The target is an acyl carrier protein from an unclassified Streptomyces: MDPIFSTVVTCLHKVLAREVPIEPETSIISDLGLDSLQMIELLLTVEDALQVELDFENMDMDCLESVDAFCRFVSTKG

The starting binder is an antibody Fv: VH: EVQLQESGPSLVKPSQTLSLTCSVTGDSITSQVWSWIRKFPGNKLEYMGYIRQDGSTYYHPSLKSRISITRDTSKNQYYLQLNSVTTEDTATYYCASGYGDVWGAGTTVTVSS VL: DIVLTQSPATLSVTPGDSVSLSCRASQSVMKFFHWYQQKSHESPRLLIKYASIRASGIPSRFSGSGSGTDFTLSINSVETEDFGMYFCQQDFDGPSTFGGGTKLEIK

Here is the predicted structure of the unmutated complex.
Amino acid sequence: MDPIFSTVVTCLHKVLAREVPIEPETSIISDLGLDSLQMIELLLTVEDALQVELDFENMDMDCLESVDAFCRFVSTKG
Amino acid sequence: EVQLQESGPSLVKPSQTLSLTCSVTGDSITSQVWSWIRKFPGNKLEYMGYIRQDGSTYYHPSLKSRISITRDTSKNQYYLQLNSVTTEDTATYYCASGYGDVWGAGTTVTVSS
Amino acid sequence: DIVLTQSPATLSVTPGDSVSLSCRASQSVMKFFHWYQQKSHESPRLLIKYASIRASGIPSRFSGSGSGTDFTLSINSVETEDFGMYFCQQDFDGPSTFGGGTKLEIK
Repeated sequence: MDPIFSTVVTCLHKVLAREVPIEPETSIISDLGLDSLQMIELLLTVEDALQVELDFENMDMDCLESVDAFCRFVSTKG
Repeated sequence: EVQLQESGPSLVKPSQTLSLTCSVTGDSITSQVWSWIRKFPGNKLEYMGYIRQDGSTYYHPSLKSRISITRDTSKNQYYLQLNSVTTEDTATYYCASGYGDVWGAGTTVTVSS
Repeated sequence: DIVLTQSPATLSVTPGDSVSLSCRASQSVMKFFHWYQQKSHESPRLLIKYASIRASGIPSRFSGSGSGTDFTLSINSVETEDFGMYFCQQDFDGPSTFGGGTKLEIK
């Protein structure tokens, strides 16, 4: 399992406070029901876990249409 | 397919408690965030609050002293209580999923003596 | 509270026209900003989430843009079913708030 993918899944489970099945095609913004505070918490938790900086104001939100797309976006920030 | 349906009284007297139920089908009540939103006469929308997957809640500050959002996981329902209502609480009340991608049909509540 | 100001209040168009609806936030909401449609006697329907992402089942003639304080909903080639109210929403900070709405009506 890709380390970035497994870390993002762990962050999602933490923010959701439960362990749901998450697939590469799962939409962060459509399938998981995160509110804006949970979304911000997710982004900050991922930044901390992977030691990257995500530029939230300029971030293309299309990268949240799947976990796989988000993982690719995150991988460019290392 | 997720569906939401509001139920409760259509008429409530001032100073009483407004209690509404949202019945959720097609998804577990613990799988996402569920909200209450109301629309006043004149097309003004107000986001009242929500209950998260872990059961924690957020309330609009102007309502914080009189609002309660709760749920019953065995019935797959969540609830709105609004205490000490006045005529200014007359509105159409909606329950909605997460970002509001699924809404109930709404229930109109009139507060009048 | 973050105030959302929608303009124009009413927009009268002929089917086939392309239109843009504006919403301005009183302070930055980054991209935590959403658009809804509400037709007469219906519940609101989510059109655009996070400024630019079409919700499931929304036709490609709807698009959104913007970040920070200035946001636009564009409808390319308005269809008869598009007439109704349009609301913007922010959920970045403080209580989530809605704009006052833009009525899209047939000319």

The site spans helical residues Ser36 to Ile40, Met61, Asp62 and Glu65, and loop residues including Arg18, Ile29, Leu32 to Asp35 and Phe56 to Asp60. Binder residues carry HC (heavy chain) or LC (light chain), and unlabelled ones are the target's. Numbering runs sequentially along each chain. Every structure and outcome here is computed, and none has been measured.

The starting antibody is our first working design. It has no reliable modelled pose, so its contacts are unknown.

Q: Do histidine in place of HC Gln53, tyrosine in place of LC Lys31 and valine in place of LC Phe32 raise binding?

A: They don't; predicted binding falls. With no trustworthy pose before or after, contacts can't explain why.

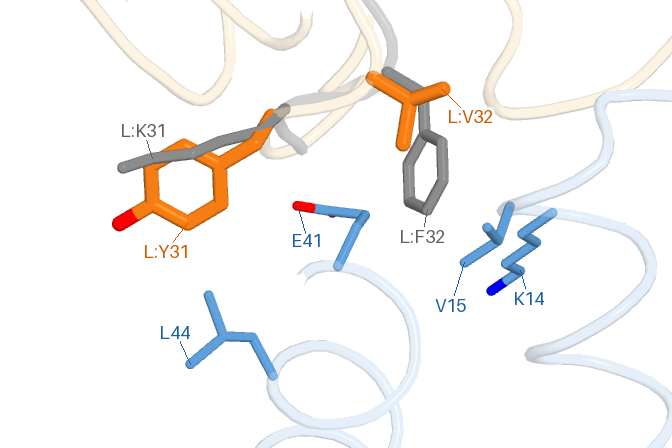
LC Tyr31 and LC Val32 near Lys14, Val15, Glu41 and Leu44, with the old binder overlaid on the new pose (old side chains gray, new orange, target blue). Each close-up shows one of several predicted models, with close polar atoms joined by dashes; the text counts only contacts that most of the models share.

Q: Where does a variant with asparagine in place of HC Ser31, tryptophan in place of HC Tyr50 and phenylalanine in place of LC Tyr50 land relative to the working design?

A: On par, by prediction. Both tyrosine positions stay aromatic and the placement stays uncertain. We keep the starting sequence.

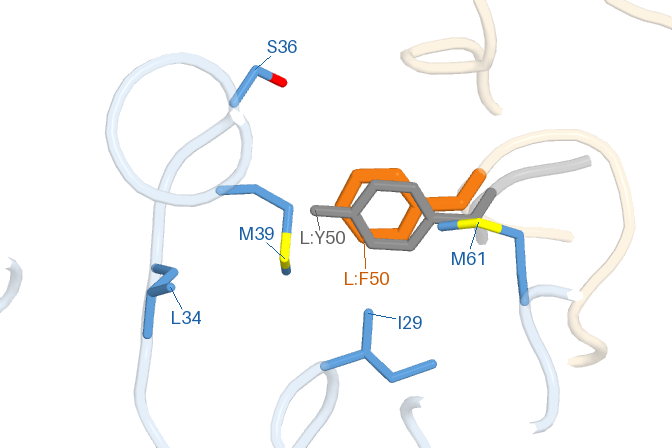
Phenylalanine in place of LC Tyr50, with Ile29, Leu34, Met39 and Met61.

Q: Threonine in place of HC Ser31, in the first heavy-chain binding loop: good idea or bad?

A: Neither, really. Predicted binding holds steady. The threonine only grazes Arg18, Leu32 and Gly33, probably too lightly to matter, and isn't kept.

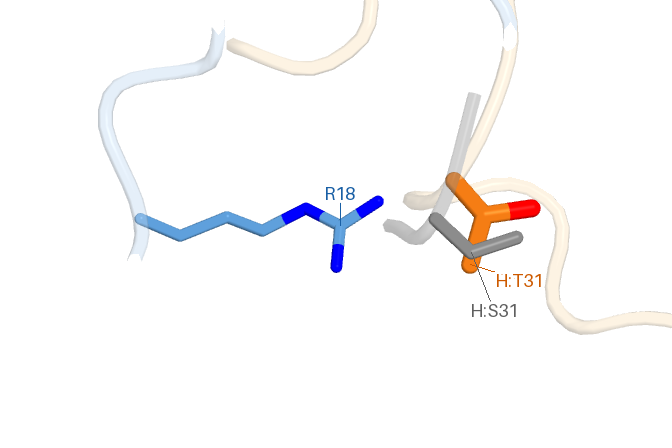
Threonine in place of HC Ser31, with Arg18.

Q: Do tyrosine in place of HC Arg52, glutamine in place of LC Phe32 and serine in place of LC Asp91 strengthen binding?

A: No, they are predicted to weaken it. Two charges and a hydrophobic ring are replaced at once, and without a dependable pose we can't say which matters.

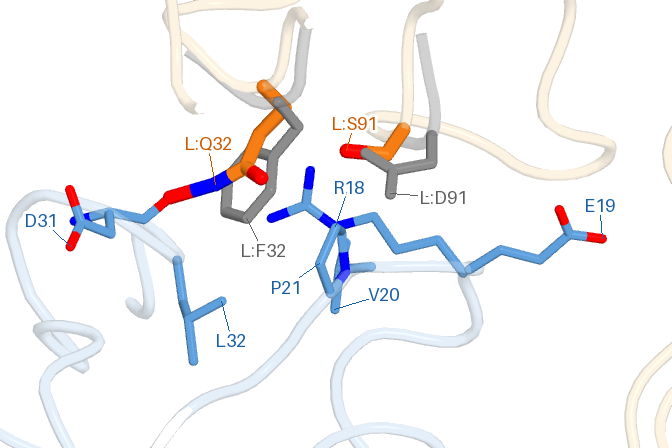
LC Gln32 and LC Ser91 near Arg18, Glu19, Asp31 and Leu32, with the old binder overlaid on the new pose.

Q: Where do phenylalanine in place of HC Val33, proline in place of LC Ser28 and histidine in place of LC Tyr50 put the antibody?

A: Below the working design in predicted binding. The pose remains unresolved, and no single substitution can be blamed.

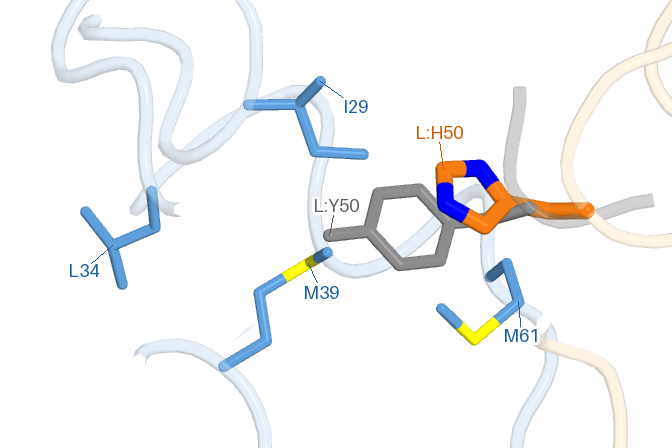
Histidine in place of LC Tyr50, with Ile29, Leu34, Met39 and Met61.

Q: Proline in place of HC Tyr99, in the short third heavy-chain loop: help or hindrance?

A: A help. Predicted affinity rises, and this becomes the working design, now with a pose we can read. The proline has no consistent contact with the target, so the effect is probably indirect, perhaps from removing a bulky ring or reshaping the loop.

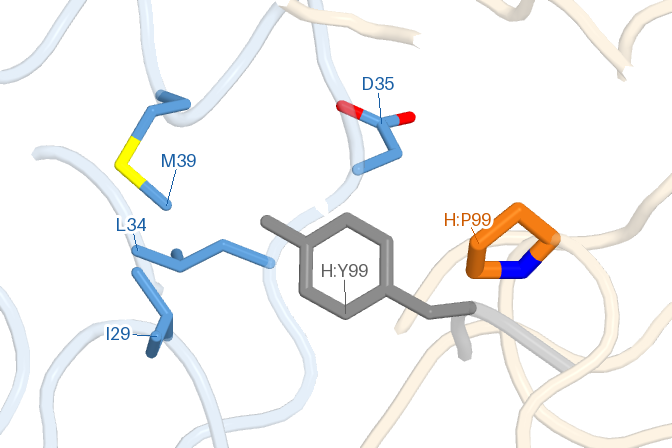
Proline in place of HC Tyr99, with Ile29, Leu34, Asp35 and Met39.

Q: LC Phe32 rests against Ser36, Met39 and Ile40. Does tyrosine in its place raise binding?

A: It doesn't; predicted binding falls sharply, and the model no longer settles on a pose. Tyrosine adds only a hydroxyl, which may be too bulky or too polar beside the greasy Met39 and Ile40.

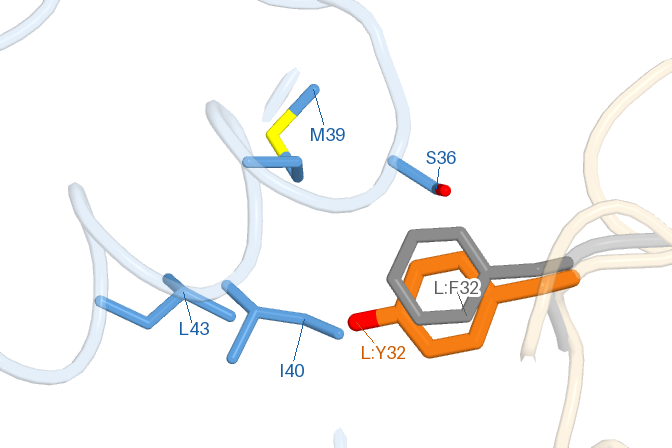
Tyrosine in place of LC Phe32, overlaid on the earlier pose with Ser36, Met39, Ile40 and Leu43.

Q: HC Arg52 forms a salt bridge with Asp35, LC Ile53 lies against Ile29 and Met61, and the backbone of LC Asp91 hydrogen-bonds to Ser36. Where do histidine, arginine and glutamine in their respective places land?

A: Far below the working design in predicted binding, with no credible pose. Histidine is shorter than arginine and mostly uncharged, so it is a poor partner for Asp35, while the new arginine brings charge to a hydrophobic patch. Either could contribute, as could the glutamine.

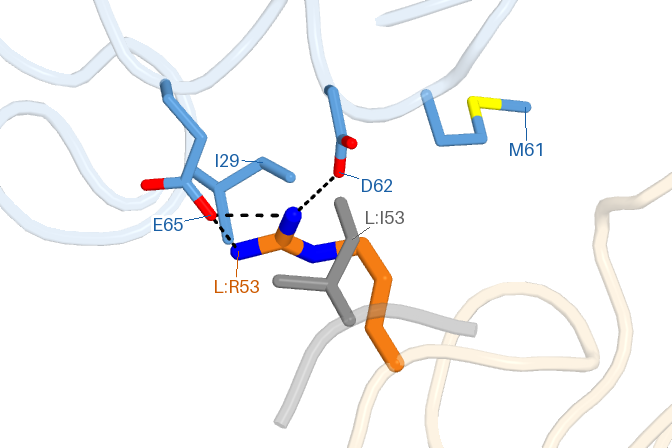
Arginine in place of LC Ile53, with Ile29, Met61, Asp62 and Glu65.

Q: Leucine in place of LC Phe32, the ring against Ser36, Met39 and Ile40: good idea or bad?

A: Bad idea; predicted binding drops. Leucine reaches only Ile40. LC Lys49 gains contact with Ile29 and LC Ile53 with Asp62, but LC Met30 loses Glu57. Being hydrophobic seems insufficient here, and the ring's breadth probably counts.

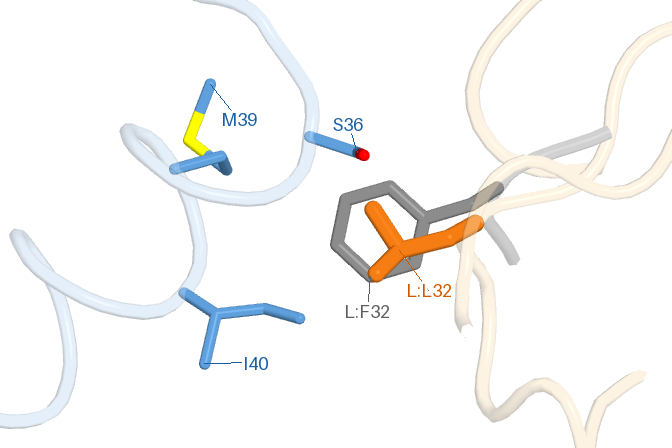
Leucine in place of LC Phe32, with Ser36, Met39 and Ile40.

Q: LC Phe92 also leans on Ile40. Does leucine in its place improve binding?

A: It doesn't; predicted binding is flat. Leucine merely brushes Ser36 and Ile40, which suggests this ring contributes less than LC Phe32. The working design keeps its phenylalanine.

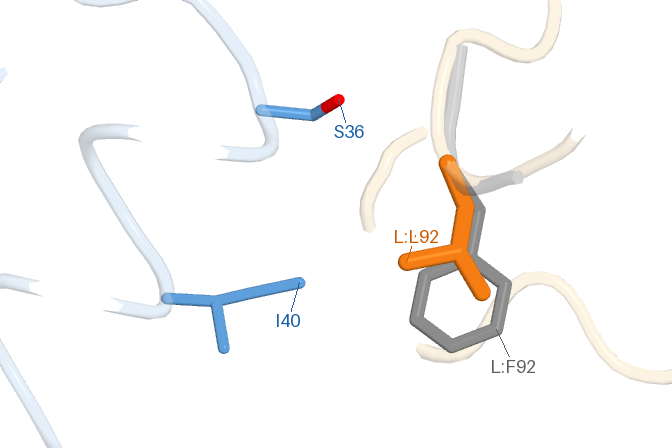
Leucine in place of LC Phe92, with Ser36 and Ile40.

Q: HC Val33 touches Asp35, LC Phe32 covers Ser36, Met39 and Ile40, and LC Asp91 bonds to Ser36 through its backbone. Where does the variant with leucine, aspartate and serine in their respective places land?

A: Far below the working design, by prediction, and it has no reliable pose. A charge against Met39 and Ile40 is a natural suspect, since milder changes to LC Phe32 already hurt, but this round doesn't isolate it.

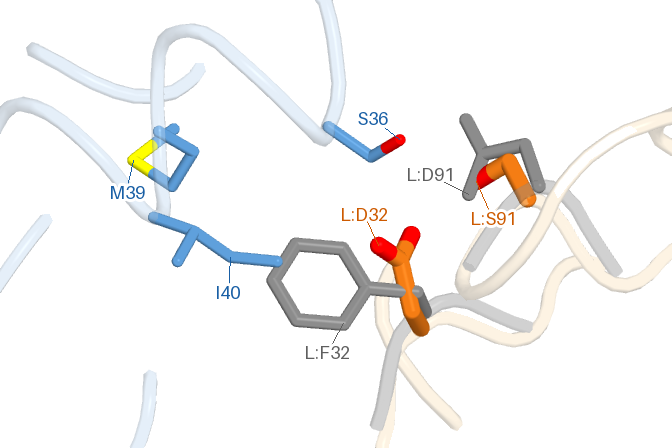
LC Asp32 and LC Ser91, overlaid on the earlier pose with Ser36, Met39 and Ile40.

Q: HC Val33 touches Asp35, LC Met30 sits against Phe56 and Glu57, and LC Asp93 has no regular target partner. Phenylalanine, leucine and asparagine in their respective places: good idea or bad?

A: Good idea. Predicted affinity rises, and all three join the working design. HC Phe33 spreads across Gly33, Leu34 and Asp35, LC Leu30 keeps only Glu57, and LC Asn93 still has no partner. Elsewhere, LC Lys49 picks up Ile29 and LC Ile53 picks up Asp62, while HC Gln53 loses a hydrogen bond to Gln38.

The ring's wider coverage may help, as may shedding a negative charge when binding an acidic protein. Credit stays with the trio, especially since HC Phe33 was also in an earlier combination that fared worse.

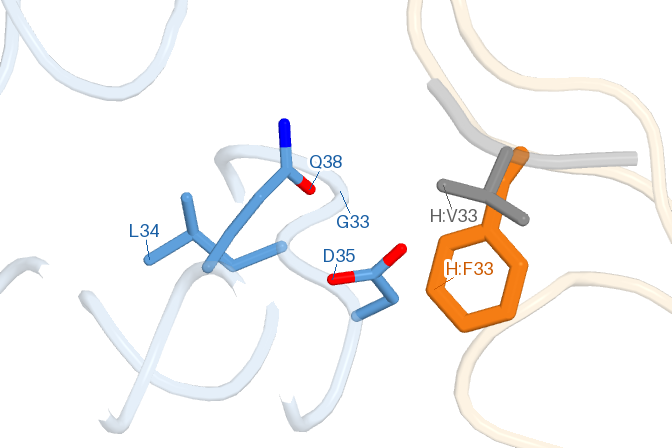
Phenylalanine in place of HC Val33, with Gly33, Leu34, Asp35 and Gln38.

Q: HC Pro99 makes no lasting contact with the target. Does methionine in its place raise binding?

A: It does, by prediction, and the methionine is carried forward. It makes no lasting contact either, though HC Arg52 now lies against Gln38. Flexible methionine and rigid proline both outdo tyrosine, so stiffness is an unlikely explanation. Perhaps a less bulky, nonpolar residue lets the neighbouring loops seat better.

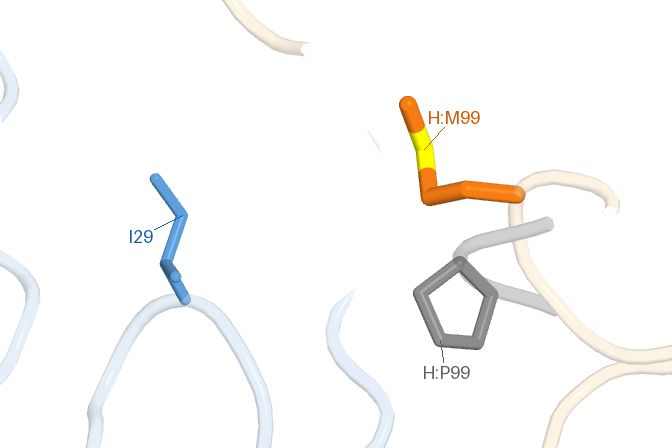
Methionine in place of HC Pro99, with Ile29.

Q: HC Phe33 covers Gly33 to Asp35, HC Gln53 hydrogen-bonds to the backbone of Leu32 and Gly33, and LC Phe32 rests on Ser36, Met39 and Ile40. Where do tyrosine, histidine and leucine in their respective places leave us?

A: Far below the working design in predicted binding. HC Tyr33 keeps the same partners. HC His53 turns to Arg18 and the backbone of Leu16, and the backbones of HC Thr30 and HC Ser31 gain hydrogen bonds to Arg18. However, LC Leu32 misses Met39, LC Phe92 loses Ile40, and HC Arg52 loses Gln38.

The new contacts around Arg18 apparently can't make up for a looser hold on the helix. The leucine hurts on its own, so it probably shares the blame.

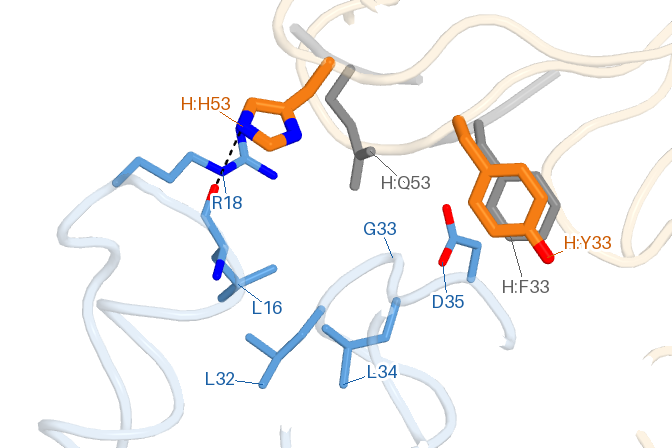
HC Tyr33 and HC His53, with Leu16, Arg18 and Leu32 to Asp35.

Q: LC Ile53 now nestles against Met61 and Asp62. Lysine in its place: good idea or bad?

A: Bad idea; predicted binding drops steeply. The lysine forms salt bridges with Asp62 and Glu65 and touches Ile29, but it leaves Met61, and HC Arg52 loses Gln38. Exposed salt bridges compete with water and may be worth less than the hydrophobic contact they replace. The earlier combination with arginine here fits that reading.

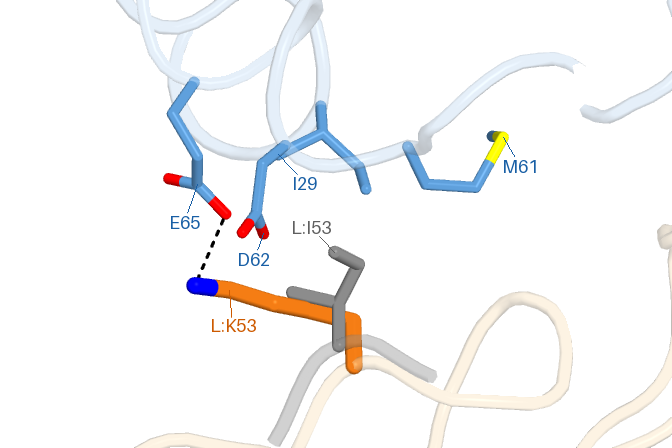
Lysine in place of LC Ile53, with Ile29, Met61, Asp62 and Glu65.

The best design overall carries HC Phe33, HC Met99, LC Leu30 and LC Asn93. Its predicted binding is far better than the start's, and its modelled interface is moderately confident.

Its sequence is: VH: EVQLQESGPSLVKPSQTLSLTCSVTGDSITSQFWSWIRKFPGNKLEYMGYIRQDGSTYYHPSLKSRISITRDTSKNQYYLQLNSVTTEDTATYYCASGMGDVWGAGTTVTVSS VL: DIVLTQSPATLSVTPGDSVSLSCRASQSVLKFFHWYQQKSHESPRLLIKYASIRASGIPSRFSGSGSGTDFTLSINSVETEDFGMYFCQQDFNGPSTFGGGTKLEIK

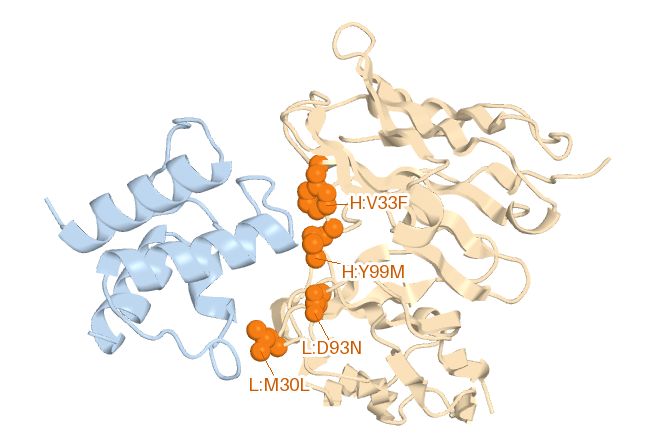
The final complex, target pale blue and binder pale orange, with side chains that differ from the start as orange spheres.

So what does this target want? The predictions favor hydrophobic cover on two patches. One is Met39 and Ile40, where LC position 32 prefers phenylalanine, while LC Phe92 alongside tolerates leucine. The other is Ile29 and Met61, met by LC Tyr50, with LC Ile53 adding nonpolar contact on Met61.

Around Asp35, the favored design combines a positive charge from HC Arg52, a hydrogen bond from HC Tyr50 and the broad ring of HC Phe33. HC Gln53, LC Lys31 and LC Asp91 add hydrogen bonds involving backbone atoms, and HC Tyr58 and LC Leu30 cover Leu37 and Phe56, though none of these is tested alone. At HC position 99, methionine does best despite having no steady target contact.

The predictions argue against tyrosine at HC position 99, against shrinking LC Phe32 or making it polar, and against trading LC Ile53 for a positive charge, however inviting the nearby acidic residues look.